User: The target is a bacterial phosphoesterase: MVIGVISDTHGRMTEKALELLKGSDIIVHAGDIGRQDILDALKEIAPVYAVRGNNDRDAWARSLPLTQAVEAGGKLIYVIHDISMMDLDAKAAGIDIVIYGHSHKPKKEEKNGILYFNPGSAGPKRFNLPICLGRIEIKYGSIDAGWIDLGDK

The starting design is an 85-residue minibinder: MSVREIARKFLILLTEIANEFDSQVKAPIKPKLLTEKELAKYSSNFDLELIKKAAKEGGKEVVQVLKSKGKYYKFTFFFKKFKRR

Predicted structure:
């Protein structure tokens, strides 16, 4: 099971990002998408699970869910754009992976057997933060998560 | 089905319902094992209409009692509405 993880595109989708997402079994977009054609392009690669970010205010984005809960590779994945808005006991709910965005900071933490993963931002460069996306592999119940650098453009 | 497996399926359902009403599941989904005395205070019926009403209105604490392997567990949660522009 290969999960392509992308967030905070803010209206920008590059051919490099799309190429690096090829081979994903599913794609998660953790919000602040910016344009509908970004979702359309991702859907050409794999099934997409997307959530609404704080900047997704256009009419097309009003149908985006605030959160997603999806099973993949025997794991329960919870997606929320701003993790500070998450107010539920992830362990008690049986969540294995929490995917979030908002900060534009690639980050990976394990707490109580739960992986918390931010893919960073694949959109326009902000501050000194990298431009990147994420990849989560699930094999034989093992979770391996990491980032792919998109460079400075 | 274990209580953990029930909790996982319950989160998926609650998230789908929350999304239908543009809301978000809030508060811990902590199953509490009920004694016989405590169980007598609750209906054991799953009430989908109550959950949907709570998701539509937001802000109300909701309790559902679910059975796992002959034991009854209390699930407590609520929904928070996203304000529309």
């Amino acid at each position: 099971m290969v999960i392509g993880v992308i967030s905070d595109t803010h209206g920008r989708m590059t051919e490099k990002a799309l190429e690096l997402l090829k081979g994903s079994d599913i794609i998660v977009h953790a919000g602040d998408i910016g344009r509908q054609d970004i979702l359309d392009a991702l859907k050409e690669i794999a099934p997409v699970y997307a959530v609404r970010g704080n900047n997704d205010r256009d009419a097309w984005a009003r149908s985006l869910p605030l959160t997603q809960a999806v099973e993949a590779g025997g794991k329960l994945i919870y997606v929320i754009h701003d993790i500070s808005m998450m107010d539920l006991d992830a362990k008690a709910a049986g969540i294995d992976i929490v995917i979030y965005g908002h900060s534009h900071k690639p980050k990976k933490e394990e707490k109580n057997g739960i992986l918390y993963f931010n893919p960073g931002s694949a959109g326009p460069k902000r501050f000194n933060l990298p431009i990147c996306l994420g990849r989560i592999e699930i094999k034989y119940g093992s979770i391996d998560a990491g980032w792919i650098d998109l460079g400075d453009k | 089905m274990s209580v953990r497996e029930i909790a996982r399926k319950f989160l998926i359902l609650l998230t789908e319902i929350a999304n239908e009403f543009d809301s978000q599941v809030k508060a811990p989904i902590k199953p509490k094992l009920l004694t016989e005395k405590e169980l007598a205070k609750y209906s054991s019926n799953f009430d989908l209409e109550l959950i949907k009403k709570a998701a539509k209105e937001g802000g109300k604490e909701v309790v559902q009692v679910l059975k796992s392997k002959g034991k009854y567990y209390k699930f407590t949660f609520f929904f928070k509405k996203f304000k529309r522009r």

Where do they meet?

Reply: The binder's first helix lies across target strands carrying T67 to E71, L76 and Y78, near A93 to D96. A binder strand and loop, around positions 24 to 30, follow the target's M85 to D89. All structures and binding outcomes here come from computation, not measurement.

User: What comes of R to K at position 8, K to Q at 26 and I to P at 29?

Reply: Predicted affinity decreases sharply, so the start remains the running best. In the helix, K8 keeps arginine's salt bridge to target E71 but loses D96 and G94. Q26 gives up a hydrogen bond to the target's M85 backbone, P29 makes no lasting contact, and the binder shifts. No single mutation can be blamed.

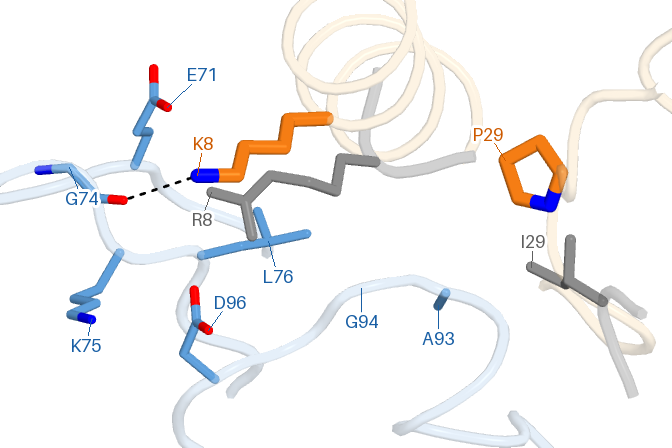
R to K at 8 and I to P at 29 near target E71, G94 and D96, with old side chains gray, new ones orange and target residues blue. The close-ups each come from a single predicted structure, whose polar contacts are dashed; some don't hold up in repeat predictions, and the text doesn't count them.

User: And K to F at position 26 alone?

Reply: That is predicted to be neutral and is not kept. This strand position still rests against target D87 but loses its bond to M85, suggesting that lysine's charge and that bond are dispensable.

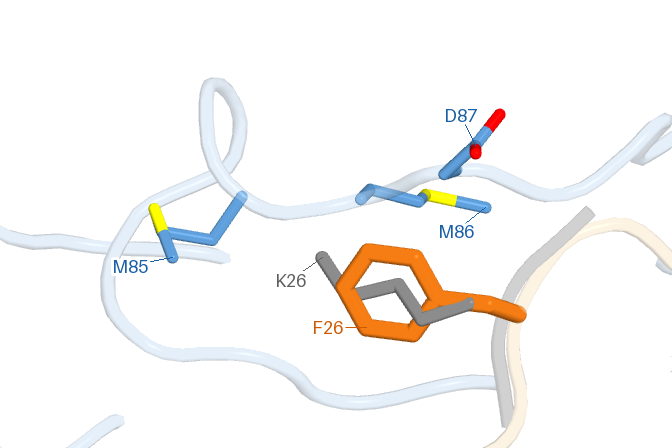
K to F at 26 beside target M85, M86 and D87.

User: What about N to M at position 19, K to R at 26 and K to Y at 30?

Reply: The design is far less likely to bind, by the model, and is dropped. N19 hydrogen-bonds to the target's T67 backbone and K30 pairs with D89, roles that methionine and tyrosine are poorly suited to inherit. With no reliable placement for the variant, that explanation stays tentative.

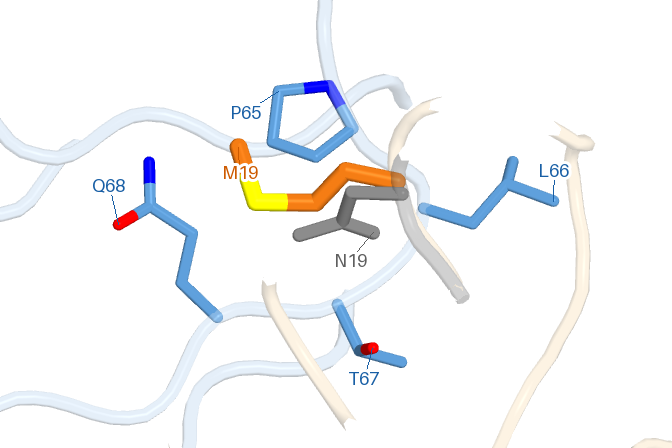
N to M at 19 near target P65 to Q68.

User: How do T to W at position 15, S to L at 23 and P to V at 31 fare?

Reply: The predicted effect is strongly negative, and the start stands. T15 fits against target T67 to A69, while loop residues S23 and P31 only graze the target. Tryptophan may be too bulky there, but the new arrangement is too uncertain to tell.

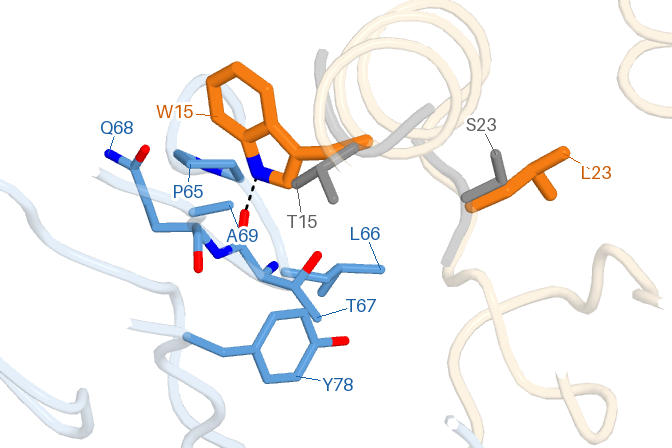
T to W at 15 and S to L at 23 near target L66 to A69.

User: Take L to F at position 11, K to M at 26 and F to R at 82.

Reply: Predicted affinity increases, making this the running best. In the helix, F11 keeps leucine's contacts with target Y78 and I95 and adds L88 and A93, plausibly filling this hydrophobic patch better. M26 stays against target D87 without the M85 bond, while loop residue R82 keeps L66 and adds M85. The three share the credit.

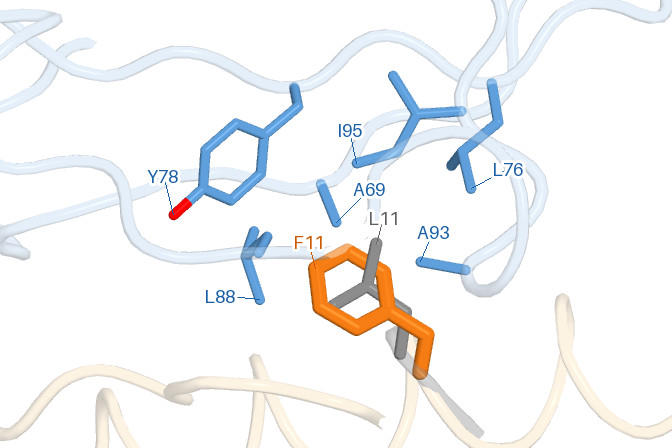
L to F at 11 among target Y78, L88, A93 and I95.

User: From there, what do R to Y at position 8 and R to E at 84 do?

Reply: They are predicted to be highly deleterious and are discarded. Y8 hydrogen-bonds to target D96 but loses both salt bridges and the backbone bonds to G74 and G94. The binder moves, separating its D22 from target R52 and its Q24 from T67. Loop position 84 has no persistent contact either way.

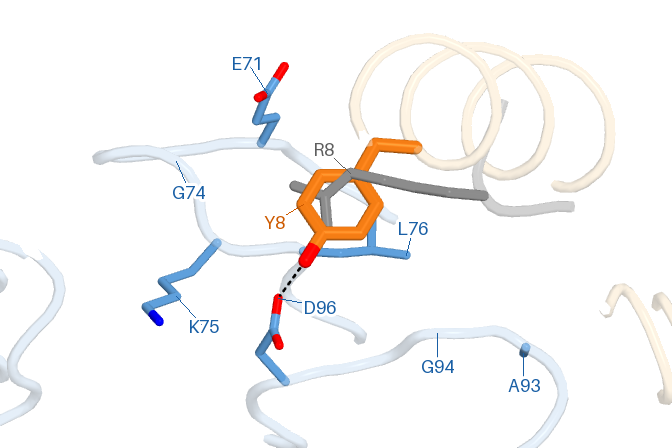
R to Y at 8 near target E71, L76 and D96.

User: What happens with S to A at position 23?

Reply: A much weaker binder is expected, so serine stays. Both residues merely brush target L66. The binder's R85 now sits near target R57, a possible repulsion, but the contacts at 23 do not explain the loss.

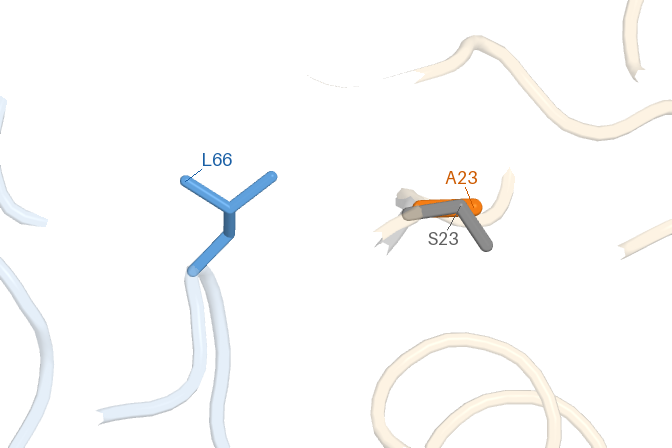
S to A at 23 beside target L66.

User: And R to S at position 8 with R to Y at 84?

Reply: Predicted affinity falls steeply, and neither is kept. Serine is short and hardly reaches target E71 or L76. Y84 gains target L66, but the binder shifts, again losing its contacts from D22 to R52 and from Q24 to T67.

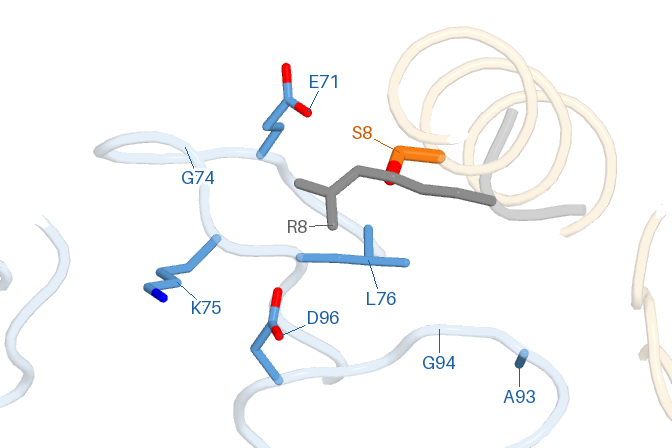
R to S at 8 near target E71 and L76.

User: How about D to A at position 22 and R to M at 84?

Reply: By the model, binding becomes much less likely, and the pair is dropped. Alanine removes the loop's salt bridge to target R52, while M84 newly leans on R52 and L66. Trading a charge pair for nonpolar contact may be costly, but the mutations are not separated.

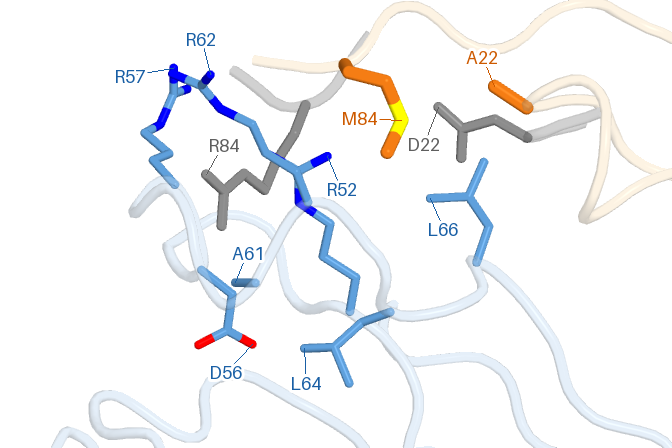
D to A at 22 and R to M at 84 near target R52 and L66.

User: What does R to Y at position 8 do by itself?

Reply: Its predicted effect is heavily negative, so arginine stays. The ring lies against target E71, K75 and L76 and bonds to D96, replacing arginine's polar network. Binder D22 and Q24 also lose their partners, suggesting that a rigid ring here disturbs distant parts of the interface.

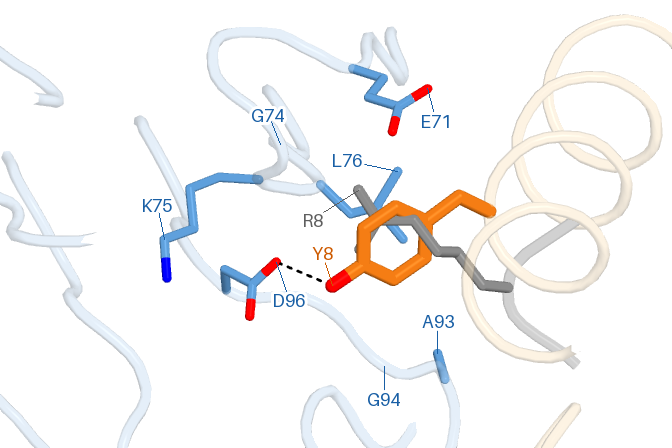
R to Y at 8 beside target E71, K75, L76 and D96.

User: Consider S to A at position 23, P to R at 28 and R to H at 84.

Reply: The combination is predicted to be deleterious and is set aside. In the loop, R28 gains a salt bridge to target D87, while A23 still skims L66 and H84 finds no stable partner. Alanine at 23 is unfavorable alone, so it may mask any benefit from R28.

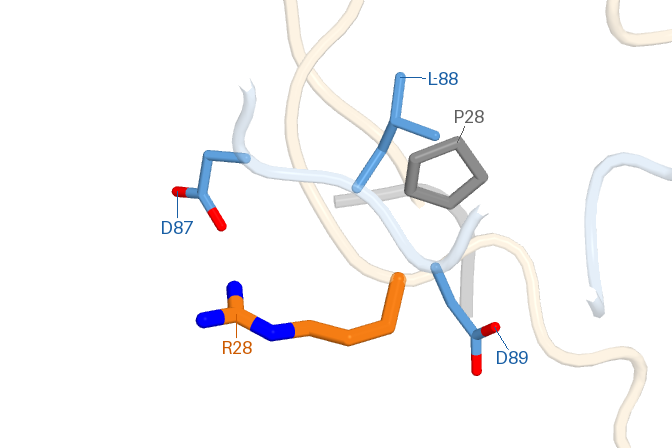
P to R at 28 near target D87, L88 and D89.

User: What about T to V at position 15?

Reply: Predicted affinity is essentially unchanged, and the running best stands. Valine has nearly threonine's shape and touches the same target residues, Q68 and A69, so the hydroxyl appears unnecessary.

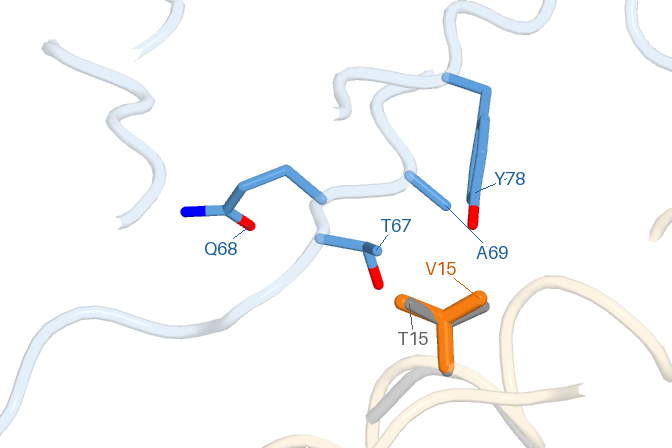
T to V at 15 beside target Q68 and A69.

User: And I to V at position 29?

Reply: This is expected to be a stronger binder and becomes the running best. Neither loop residue holds a contact with the target, so the contacts do not explain the gain.

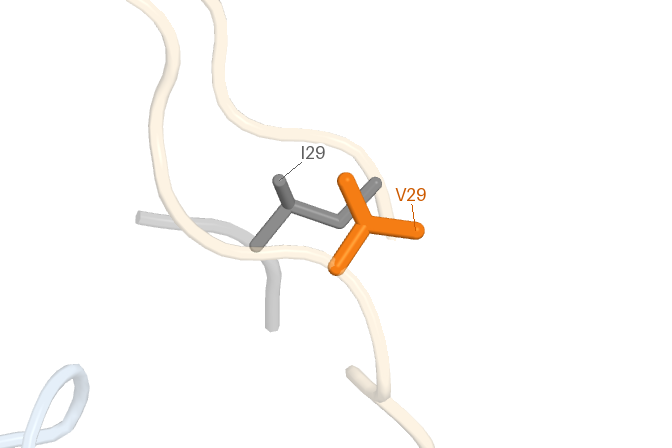
I to V at 29, with no target residue close enough to draw.

User: What follows from F to A at position 11, T to V at 15 and S to L at 23?

Reply: Predicted affinity decreases, and none is carried forward. A11 abandons target Y78, L88 and I95 and scarcely reaches A93. V15 keeps its contacts, and L23 only brushes target L66. The emptied hydrophobic patch is a likely cause, though replacing serine may also matter.

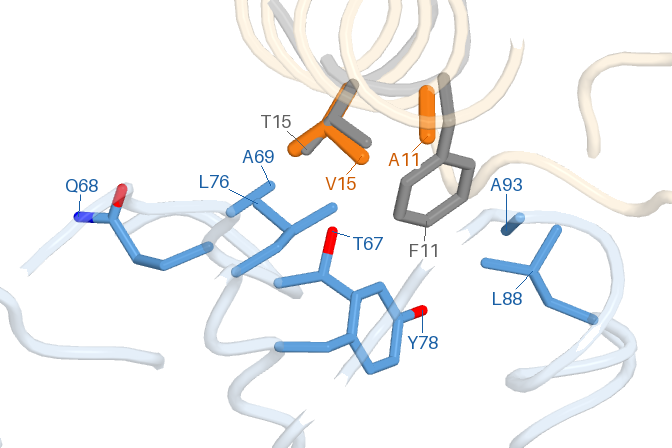
F to A at 11 and T to V at 15 near target A69, Y78, L88 and A93.

User: How do F to I at position 11, A to V at 27 and K to R at 30 do?

Reply: The design is expected to bind far more weakly and is discarded. I11 leaves the ring's patch for target L76. In the loop, V27 exchanges backbone hydrogen bonds with target D87 and D89 for contact with A92 and A93, and R30 moves from D89 to A92. The binder shifts, perhaps because two anchors change together.

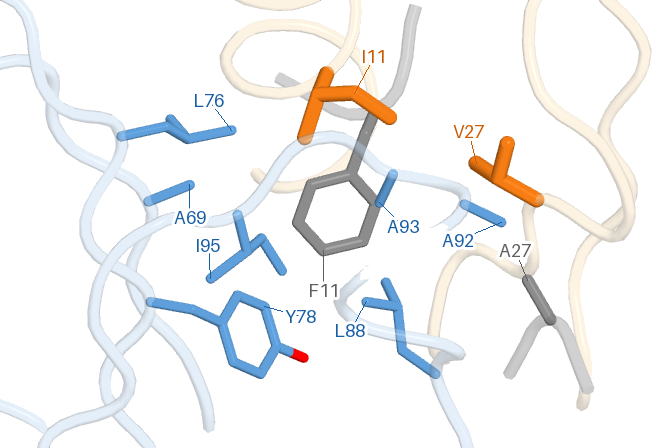
F to I at 11 and A to V at 27 near target L76, L88, A92 and A93.

User: What about R to Q at position 8?

Reply: It is predicted to be neutral, so arginine remains. Q8 loses the salt bridges to target E71 and D96 but keeps L76 and hydrogen-bonds to the G94 backbone. A positive charge therefore seems optional if a flexible polar side chain fits this spot.

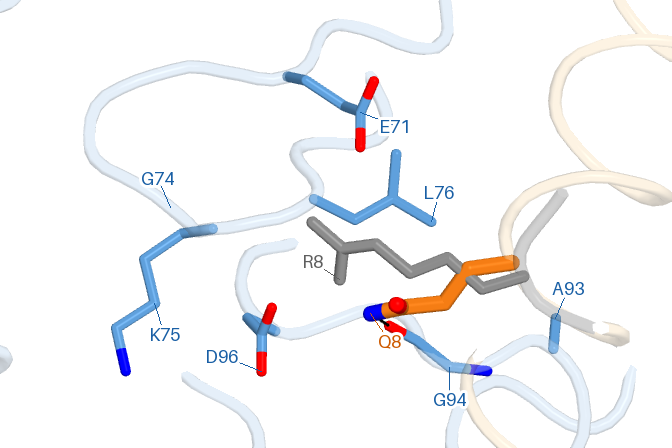
R to Q at 8 near target E71, L76, G94 and D96.

User: And T to V at position 15 with P to F at 28?

Reply: The predicted effect is positive, and both join the running best. V15 keeps target Q68 and A69. Where proline touches target D87, F28 lies against A92 and A93 and forms a backbone hydrogen bond with D89, plausibly using the amide hydrogen proline lacks. Binder R4 and D22 lose their salt bridges, and K30 leaves target D89. Since valine alone is neutral in an earlier design, F28 probably drives the gain.

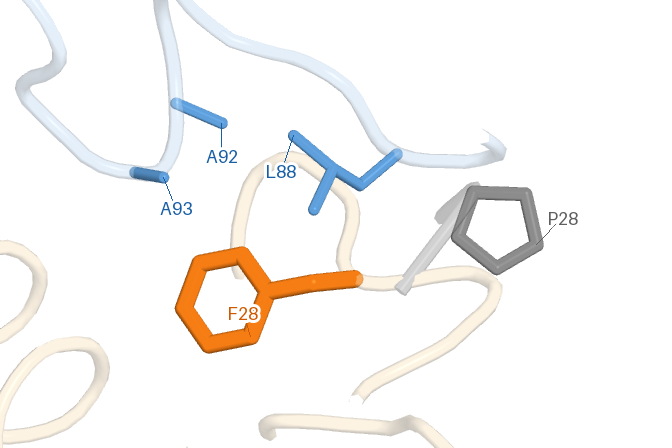
P to F at 28 near target L88, A92 and A93, with the old binder laid onto the new pose.

User: Which design is best overall?

Reply: This one, with a confidently modelled interface and much higher predicted affinity than the start: MSVREIARKFFILLVEIANEFDSQVMAFVKPKLLTEKELAKYSSNFDLELIKKAAKEGGKEVVQVLKSKGKYYKFTFFFKKRKRR

It carries L to F at position 11, T to V at 15, K to M at 26, P to F at 28, I to V at 29 and F to R at 82.

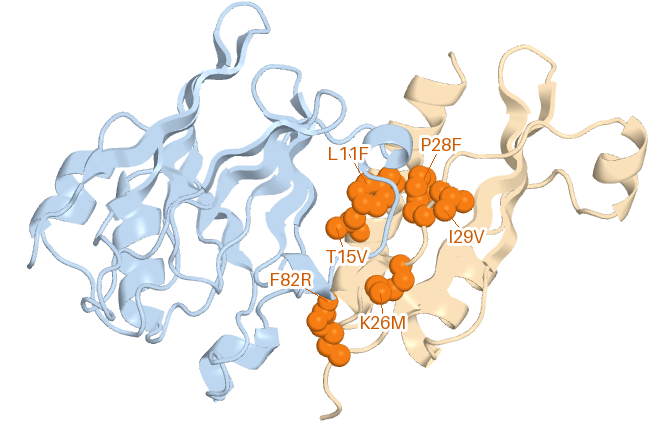
The whole final complex, with the target pale blue, the binder pale orange and side chains that differ from the start as orange spheres.

User: What does this target want from a binder?

Reply: The predictions favor phenylalanine at binder position 11, against target Y78, L88, A93 and I95, and at 28, against A92 and A93, though neither is tested alone. Position 8 suits arginine or glutamine beside target L76, and 15 suits compact threonine or valine. Position 26 accepts lysine, phenylalanine or methionine.

Hydrogen bonds to the target's backbone run along the site, from binder N19 to T67, Q24 to M85, A27 to D87 and F28 to D89. Binder I12 adds contact with target L76, and R82 with L66 and M85. S23 and V29 are favored for reasons the contacts leave unclear.

The predictions argue against tyrosine at 8 and alanine at 23. Lysine or serine at 8, alanine or isoleucine at 11 and tryptophan at 15 are also suspect, although they appear only in combinations. Designs that pull binder Q24 away from target T67 consistently fare poorly, whereas the best design does without several of the original salt bridges.